Client: My target is a PIN domain-containing protein from unclassified Candidatus Bathyarchaeota: MNEKRVIVLDTSAFVAGFDPFSISEKQYTVPLVRDELSKGSMSWIRFKAAVENGLLKVKKPDKVFVEKVREAATFLGDSFFLSKADMQVLALALQLKTRGCEVSIATDDYSIQNVANQLGVKFASLATFGIRFRSKWVRYCPACHKKYPADYKHERCEVCGTMLKRKMLRKTTLKE

My starting design is a 69-residue minibinder: QDSLYNILKDAFSDEEVKYYYEMIYIMLEAEEEAEEDEEIEFDLWINEEDAEALEFLYSAIKYRERKNQ

Predicted structure:
Amino acid sequence: MNEKRVIVLDTSAFVAGFDPFSISEKQYTVPLVRDELSKGSMSWIRFKAAVENGLLKVKKPDKVFVEKVREAATFLGDSFFLSKADMQVLALALQLKTRGCEVSIATDDYSIQNVANQLGVKFASLATFGIRFRSKWVRYCPACHKKYPADYKHERCEVCGTMLKRKMLRKTTLKE
Amino acid sequence: QDSLYNILKDAFSDEEVKYYYEMIYIMLEAEEEAEEDEEIEFDLWINEEDAEALEFLYSAIKYRERKNQ
Repeated sequence: MNEKRVIVLDTSAFVAGFDPFSISEKQYTVPLVRDELSKGSMSWIRFKAAVENGLLKVKKPDKVFVEKVREAATFLGDSFFLSKADMQVLALALQLKTRGCEVSIATDDYSIQNVANQLGVKFASLATFGIRFRSKWVRYCPACHKKYPADYKHERCEVCGTMLKRKMLRKTTLKE
Repeated sequence: QDSLYNILKDAFSDEEVKYYYEMIYIMLEAEEEAEEDEEIEFDLWINEEDAEALEFLYSAIKYRERKNQ
């Protein structure tokens, strides 16, 4: 008998570009995380698309679980490092675990991870997301043709000052 | 009416969303015609957000195609 596998998303998951269409687990988040998302951002776009496609459910945790999270955070000395949204994320994850789900929190936040460990709630790093065929982005100078890695922090070529462009490279499988 | 278009309008202008759709369908057509291991280059004047929008749109369209099979 398989347990229901679920993932609980904090704000950082949406900011990091978590791809709701590539996740097989049922996705949950909390109202305070929704409220932190800027409507003019890709974080909001991913959130809205996930909800409208039935992939993501927004659920407020019961108060008893919020209090259990507060107690664990206070015990660890982490209560000042957690936002109200973080508290709800942890509380919802604990609530779902208590109801028999196999739960993971998607986060790179050490404070969330520490409290999750104290509560016996699993977590997963925000490793990557992307298109299934894995597009490759490079940046290049159209004037001098120098190439830069996709994560290059500057907008202009270091040699000539020209605005950098992006190229998208996509590898595909040959047909027989 | 396409719901992905309306969702993207929360962050982008009509002109930007039309551009993303034009680019995605060009990319999808090239993907259908490409040989195995062929790299397909798309020369785009884009910022990081445009790149994210294109990757999002691609993923959403492929998801929709999988569900319609």

How does it sit?

Consultant: Binder helices 1 and 3 lie against the target's helical face around F21, M42 and I45. A binder strand pairs with target M168 and R170, and nearby binder residues gather around target W137. All structures and binding changes here are predicted, not measured. Each mutant is built on the best design so far, the template.

Client: Binder loop residue I46 rests on target W137 and R166, and S59 in helix 3 hydrogen-bonds to target D19. Is I46W with S59M a predicted improvement?

Consultant: No, a step backward. W46 keeps the same partners, but M59 merely packs on target D19 and R134, and binder E55 loses its bond to W137. The missing hydrogen bonds may be the cost.

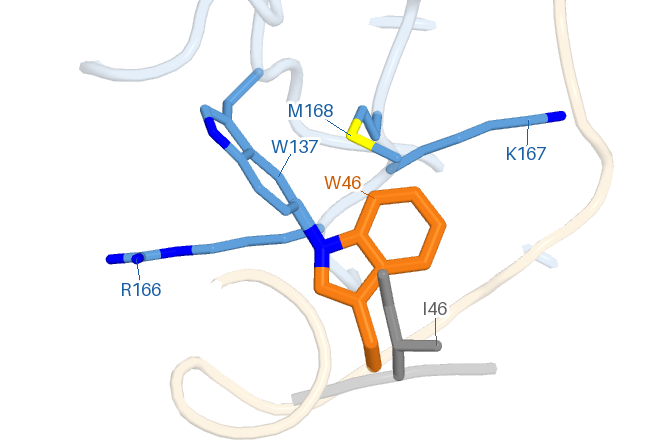
Binder change I46W beside target W137 and R166, with the old side chain gray, the new orange and target residues blue. Only one of the repeated predictions is pictured each time, with dashes for its possible hydrogen bonds; the description keeps to bonds found in a majority of the models.

Client: Strand residue L44 packs on target W137, and E49 in helix 3 grazes target G40 and M42. Might L44Q with E49D make a weaker binder?

Consultant: Not weaker, just equivalent in the prediction, so the template stays. The pose shifts, both new residues make little contact, and binder E48 loses its salt bridge to target R166. New packing of binder E52 on target R46 may compensate.

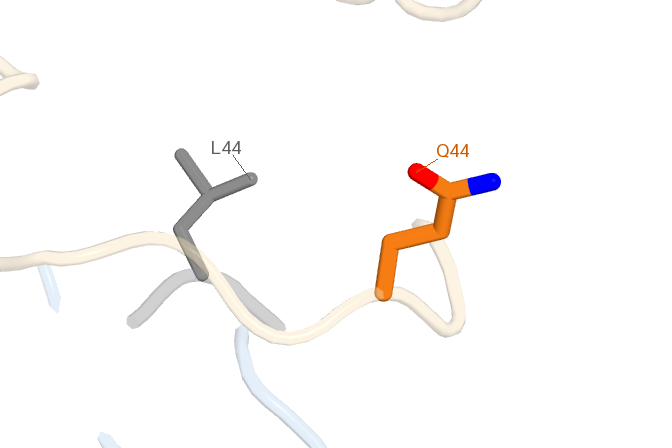
L44Q, with the old binder laid onto the new pose and no target residue close enough to draw.

Client: E31 in helix 2 and loop residue D37 skim the target near T172, while F56 in helix 3 nestles among target F21, M42, I45, R46 and A49. Do E31D, D37S and F56Y weaken binding?

Consultant: Yes, sharply by prediction, and no reliable pose emerges. A hydroxyl may suit that largely greasy pocket poorly, though no change is isolated.

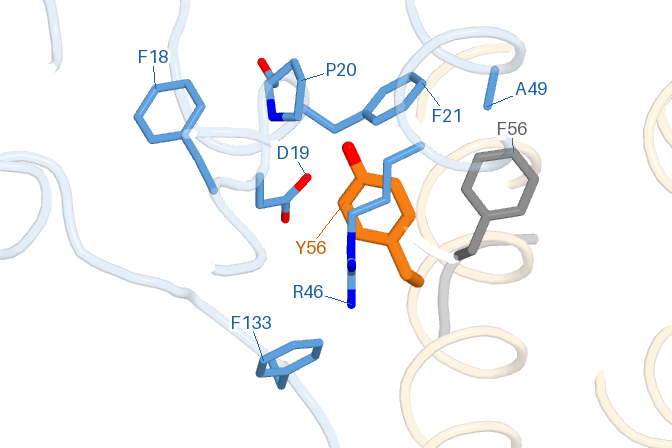
F56Y among target F21, R46 and A49.

Client: I7 in helix 1 packs on target I45, K48, A49 and E52. Strand residue E41 contacts target L169 and forms a salt bridge with K167. Do I7Q and E41M weaken the interaction?

Consultant: Yes, the modelled interaction weakens greatly. Q7 bonds to target E52 but leaves I45, and M41 finds no steady partner. Losing both hydrophobic cover and a charge pair probably hurts.

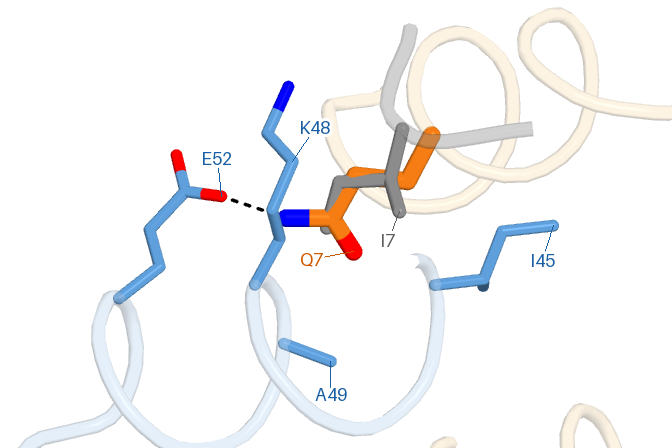
I7Q beside target I45, K48, A49 and E52.

Client: S3 in helix 1 brushes target E52, Y58 in helix 3 brushes target R170, and I46 sits on W137 and R166. Does S3Q, I46V, Y58F outperform the template?

Consultant: Yes, it is predicted to, and becomes the template. Q3 hydrogen-bonds to target N53 and the E52 backbone, presumably helped by its longer reach. V46 keeps W137 and adds a backbone bond to R166, while F58 packs on R170. The three share the credit.

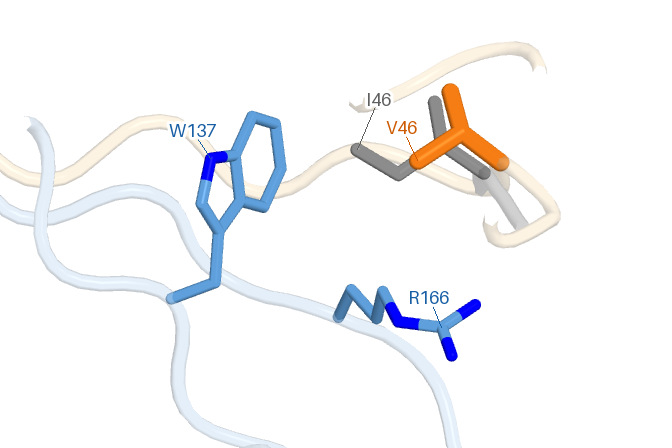
I46V beside target W137 and R166.

Client: A11 in helix 1 fits against target G40 and I45. Loop residue E36 grazes target T172 and T173, and A53 in helix 3 grazes M42. Is binding lost with A11E, E36R and A53V?

Consultant: Yes, predicted binding declines steeply. E11 bonds to target G40 and W44, but the pose shifts and binder D10 loses W44. R36 and V53 contribute little contact. Glutamate may crowd a spot sized for alanine.

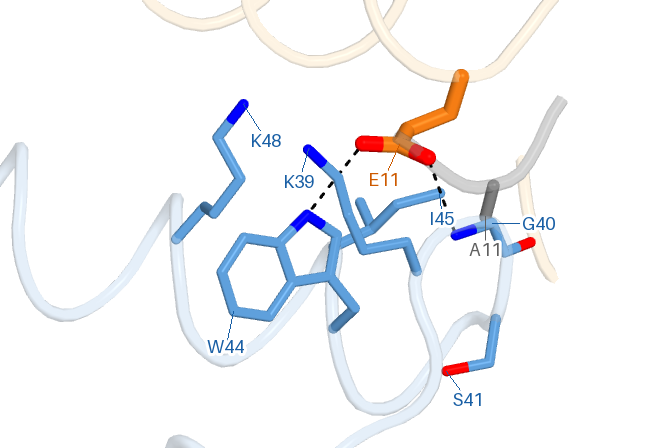
A11E beside target G40, W44 and I45.

Client: D10 in helix 1 bonds to target W44 and pairs with K48. Loop residue F12 covers target M42, and R66 in helix 3 bonds to the target's F21 backbone. Is D10N, F12I, R66P an improvement?

Consultant: No, a large predicted step backward, without a trustworthy pose. Asparagine lacks the charge for K48, and proline could disrupt the helix.

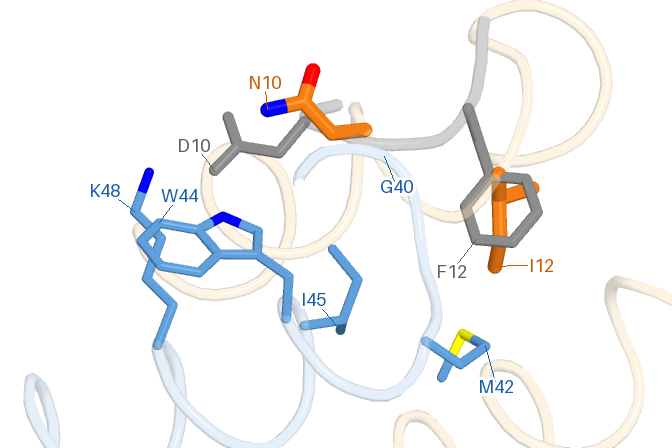
D10N and F12I, laid onto the template's pose, near target M42, W44 and K48.

Client: L8 in helix 1 only skims target I45, as E36 does T172, while F58 lies on target R170. Could you tell me whether L8I, E36L and F58D make a weaker binder?

Consultant: Yes, far weaker as computed, with the placement uncertain. Removing the ring from R170 may matter, even though aspartate offers the opposite charge.

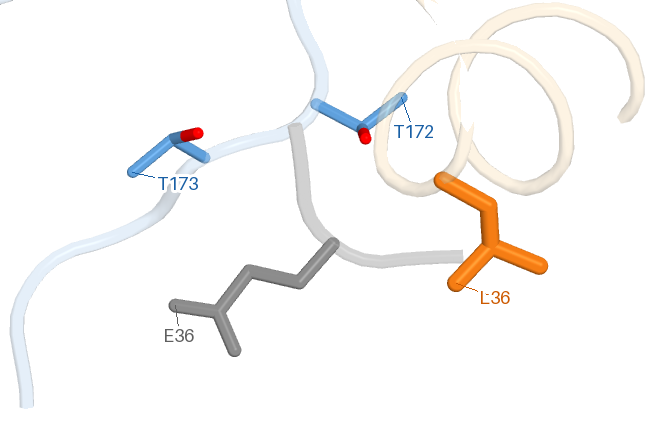
E36L, laid onto the template's pose, near target T172 and T173.

Client: L8 again skims target I45, D10 holds W44 and K48, and strand residue D43 touches target K167. Do L8M, D10E and D43P weaken binding?

Consultant: Yes, they are predicted to. M8 stays peripheral and E10 keeps the hydrogen bond and salt bridge. P43 has no steady contact, and binder L44 loses its backbone bond to target R166, suggesting that proline disturbs strand pairing. Binder Q3 also lets go of N53.

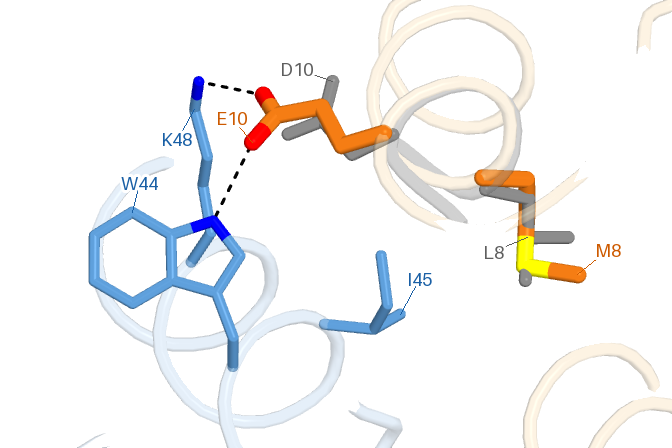
D10E and L8M beside target W44, I45 and K48.

Client: In helix 3, E55 now only brushes target R134, S135 and W137, while Y63 packs on target F21 and L55. Do E55D and Y63W weaken the interaction?

Consultant: No, the predicted interaction tightens, making this the template. D55 packs on target F133 and hydrogen-bonds to S135 and W137, and W63 adds N53 to its partners. The shorter acid probably aligns better and the larger ring covers more surface, though neither is tested alone.

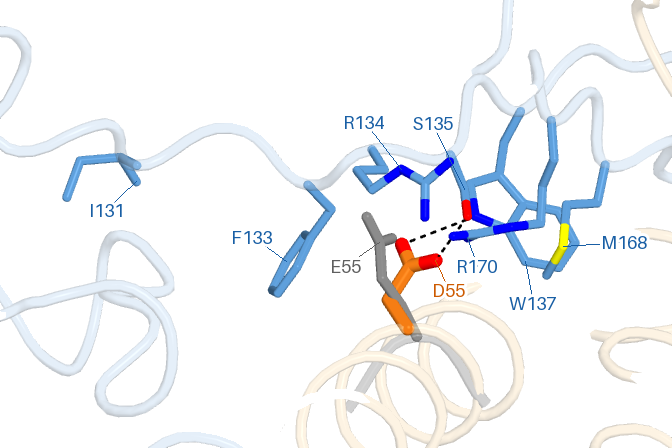
E55D among target F133, S135 and W137.

Client: A53 hardly reaches target M42, and F58 rests on target R170. Does A53W with F58N outperform the template?

Consultant: No, it underperforms badly in the prediction, with no dependable pose. Tryptophan may not fit, and as with F58D, the ring at 58 is gone.

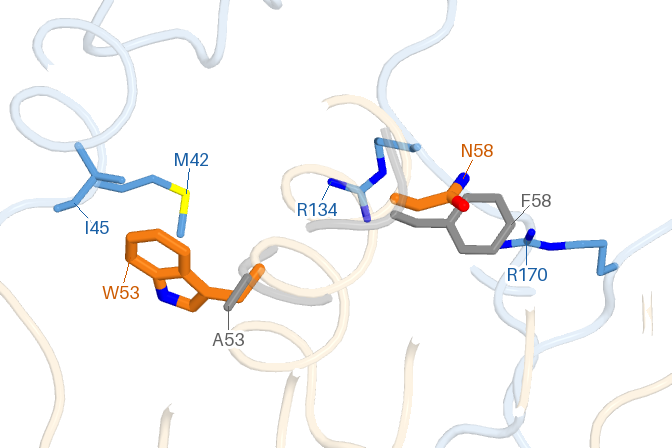
A53W and F58N near target M42 and R170.

Client: I7 lies among target I45, K48, A49 and E52. In the loops, E35 makes a backbone bond with target T172, and W45 packs on target M163 and K165. Is binding lost with I7F, E35Q and W45K?

Consultant: Yes, predicted binding falls heavily, and the pose is unresolved. Phenylalanine may be too bulky, or lysine unwelcome beside K165.

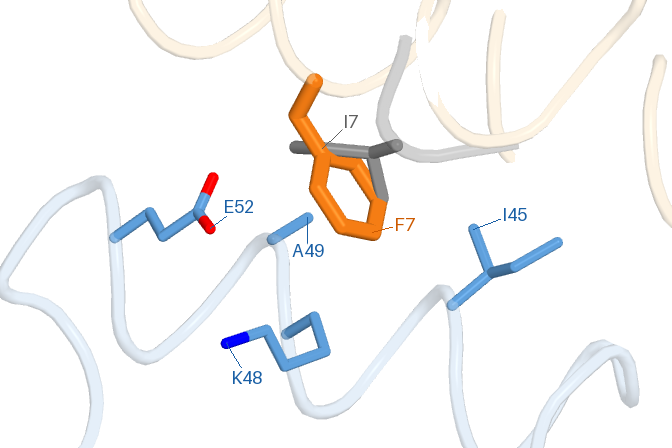
I7F beside target I45, K48, A49 and E52.

Client: Q3 bonds to target E52 and N53, and loop residue E38 makes backbone bonds with target T172. Is Q3S with E38Q an improvement?

Consultant: No, a big step backward by prediction. S3 loses both bonds, while Q38 keeps its own. That points toward glutamine's reach at 3, though losing an acid near this basic target segment could also count.

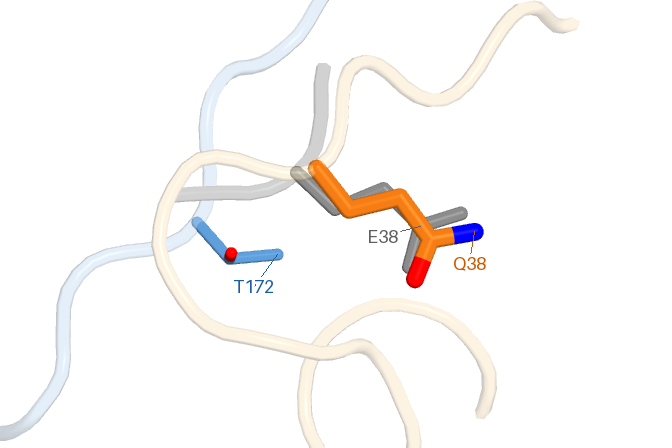
E38Q beside target T172.

Client: D10 engages target K39, W44 and K48. Strand residue F42 pairs with the target's M168 backbone and packs on M168 and R170. Might D10G with F42N make a weaker binder?

Consultant: Yes, a much weaker one is expected. G10 only grazes target G40, and N42 keeps just a backbone bond, now to K167. Two separate anchors seem to give way together.

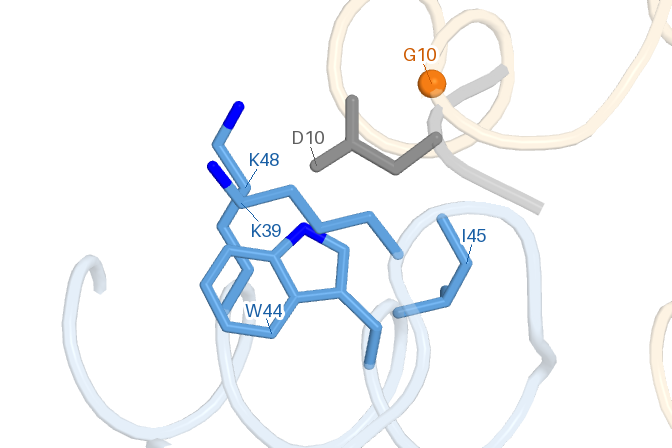
D10G near target K39, W44 and K48.

Client: E38 holds target T172 through the backbone, and A60 in helix 3 touches target F21. Do E38T and A60W weaken binding?

Consultant: Yes, in the model they do. T38 keeps its bonds and W60 adds target A49, but binder R66 loses F21 and binder E52 leaves M42. The bulk may nudge helix 3, or the missing acid at 38 may matter again.

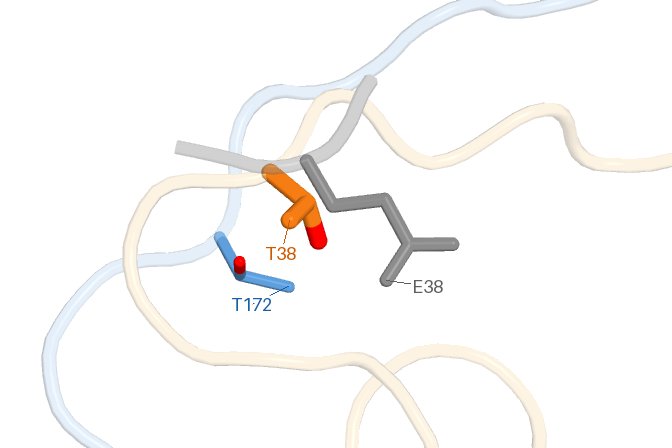
E38T beside target T172.

Client: D37 makes a backbone bond with target T172, strand residue E39 skims target L169 through K171, and D43 forms a salt bridge with target K167. Do D37G, E39D and D43P weaken the interaction?

Consultant: Yes, severely as computed, leaving no credible pose. Proline may again upset the strand, and glycine could loosen the loop.

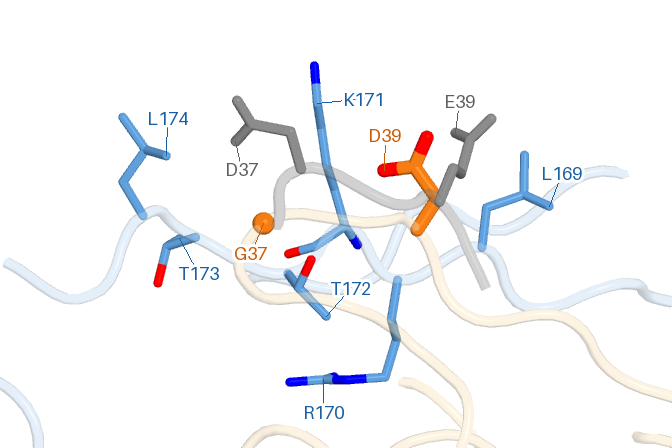
E39D and D37G, laid onto the template's pose, near target L169 through T172.

Client: Which design comes out best?

Consultant: The one carrying S3Q, I46V, E55D, Y58F and Y63W, predicted to bind better than the start, with a confidently modelled interface: QDQLYNILKDAFSDEEVKYYYEMIYIMLEAEEEAEEDEEIEFDLWVNEEDAEALDFLFSAIKWRERKNQ

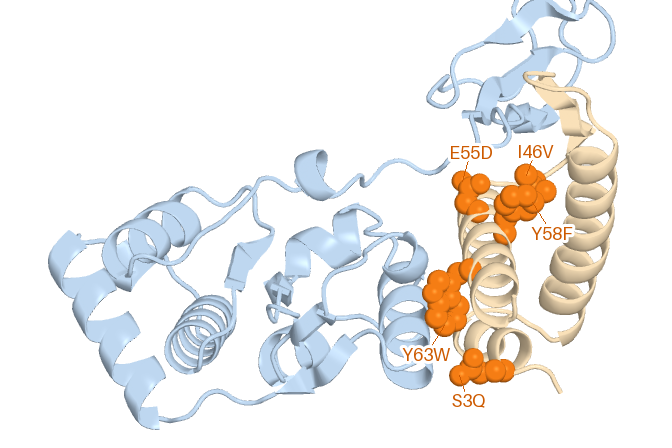
The final complex, target pale blue and binder pale orange, with changed side chains as orange spheres.

Client: What does this target want from a binder?

Consultant: On its helical face, the predictions favor hydrophobic binder residues I7, F56 and W63, small ones at 11 and 60, glutamine at 3 reaching target N53, and an acid at 10 for target K48. Around target W137 they favor V46 and the short acid D55. Along the target's strand they favor intact backbone pairing, aromatic rings at binder 42 and 58, and acids at 41 and 43 facing K167.

They disfavor proline in the binder's strand, crowding at snug positions, and polar replacements for packing residues, with position 44 an apparent exception. Because the changes come in groups, each single-position preference remains an inference.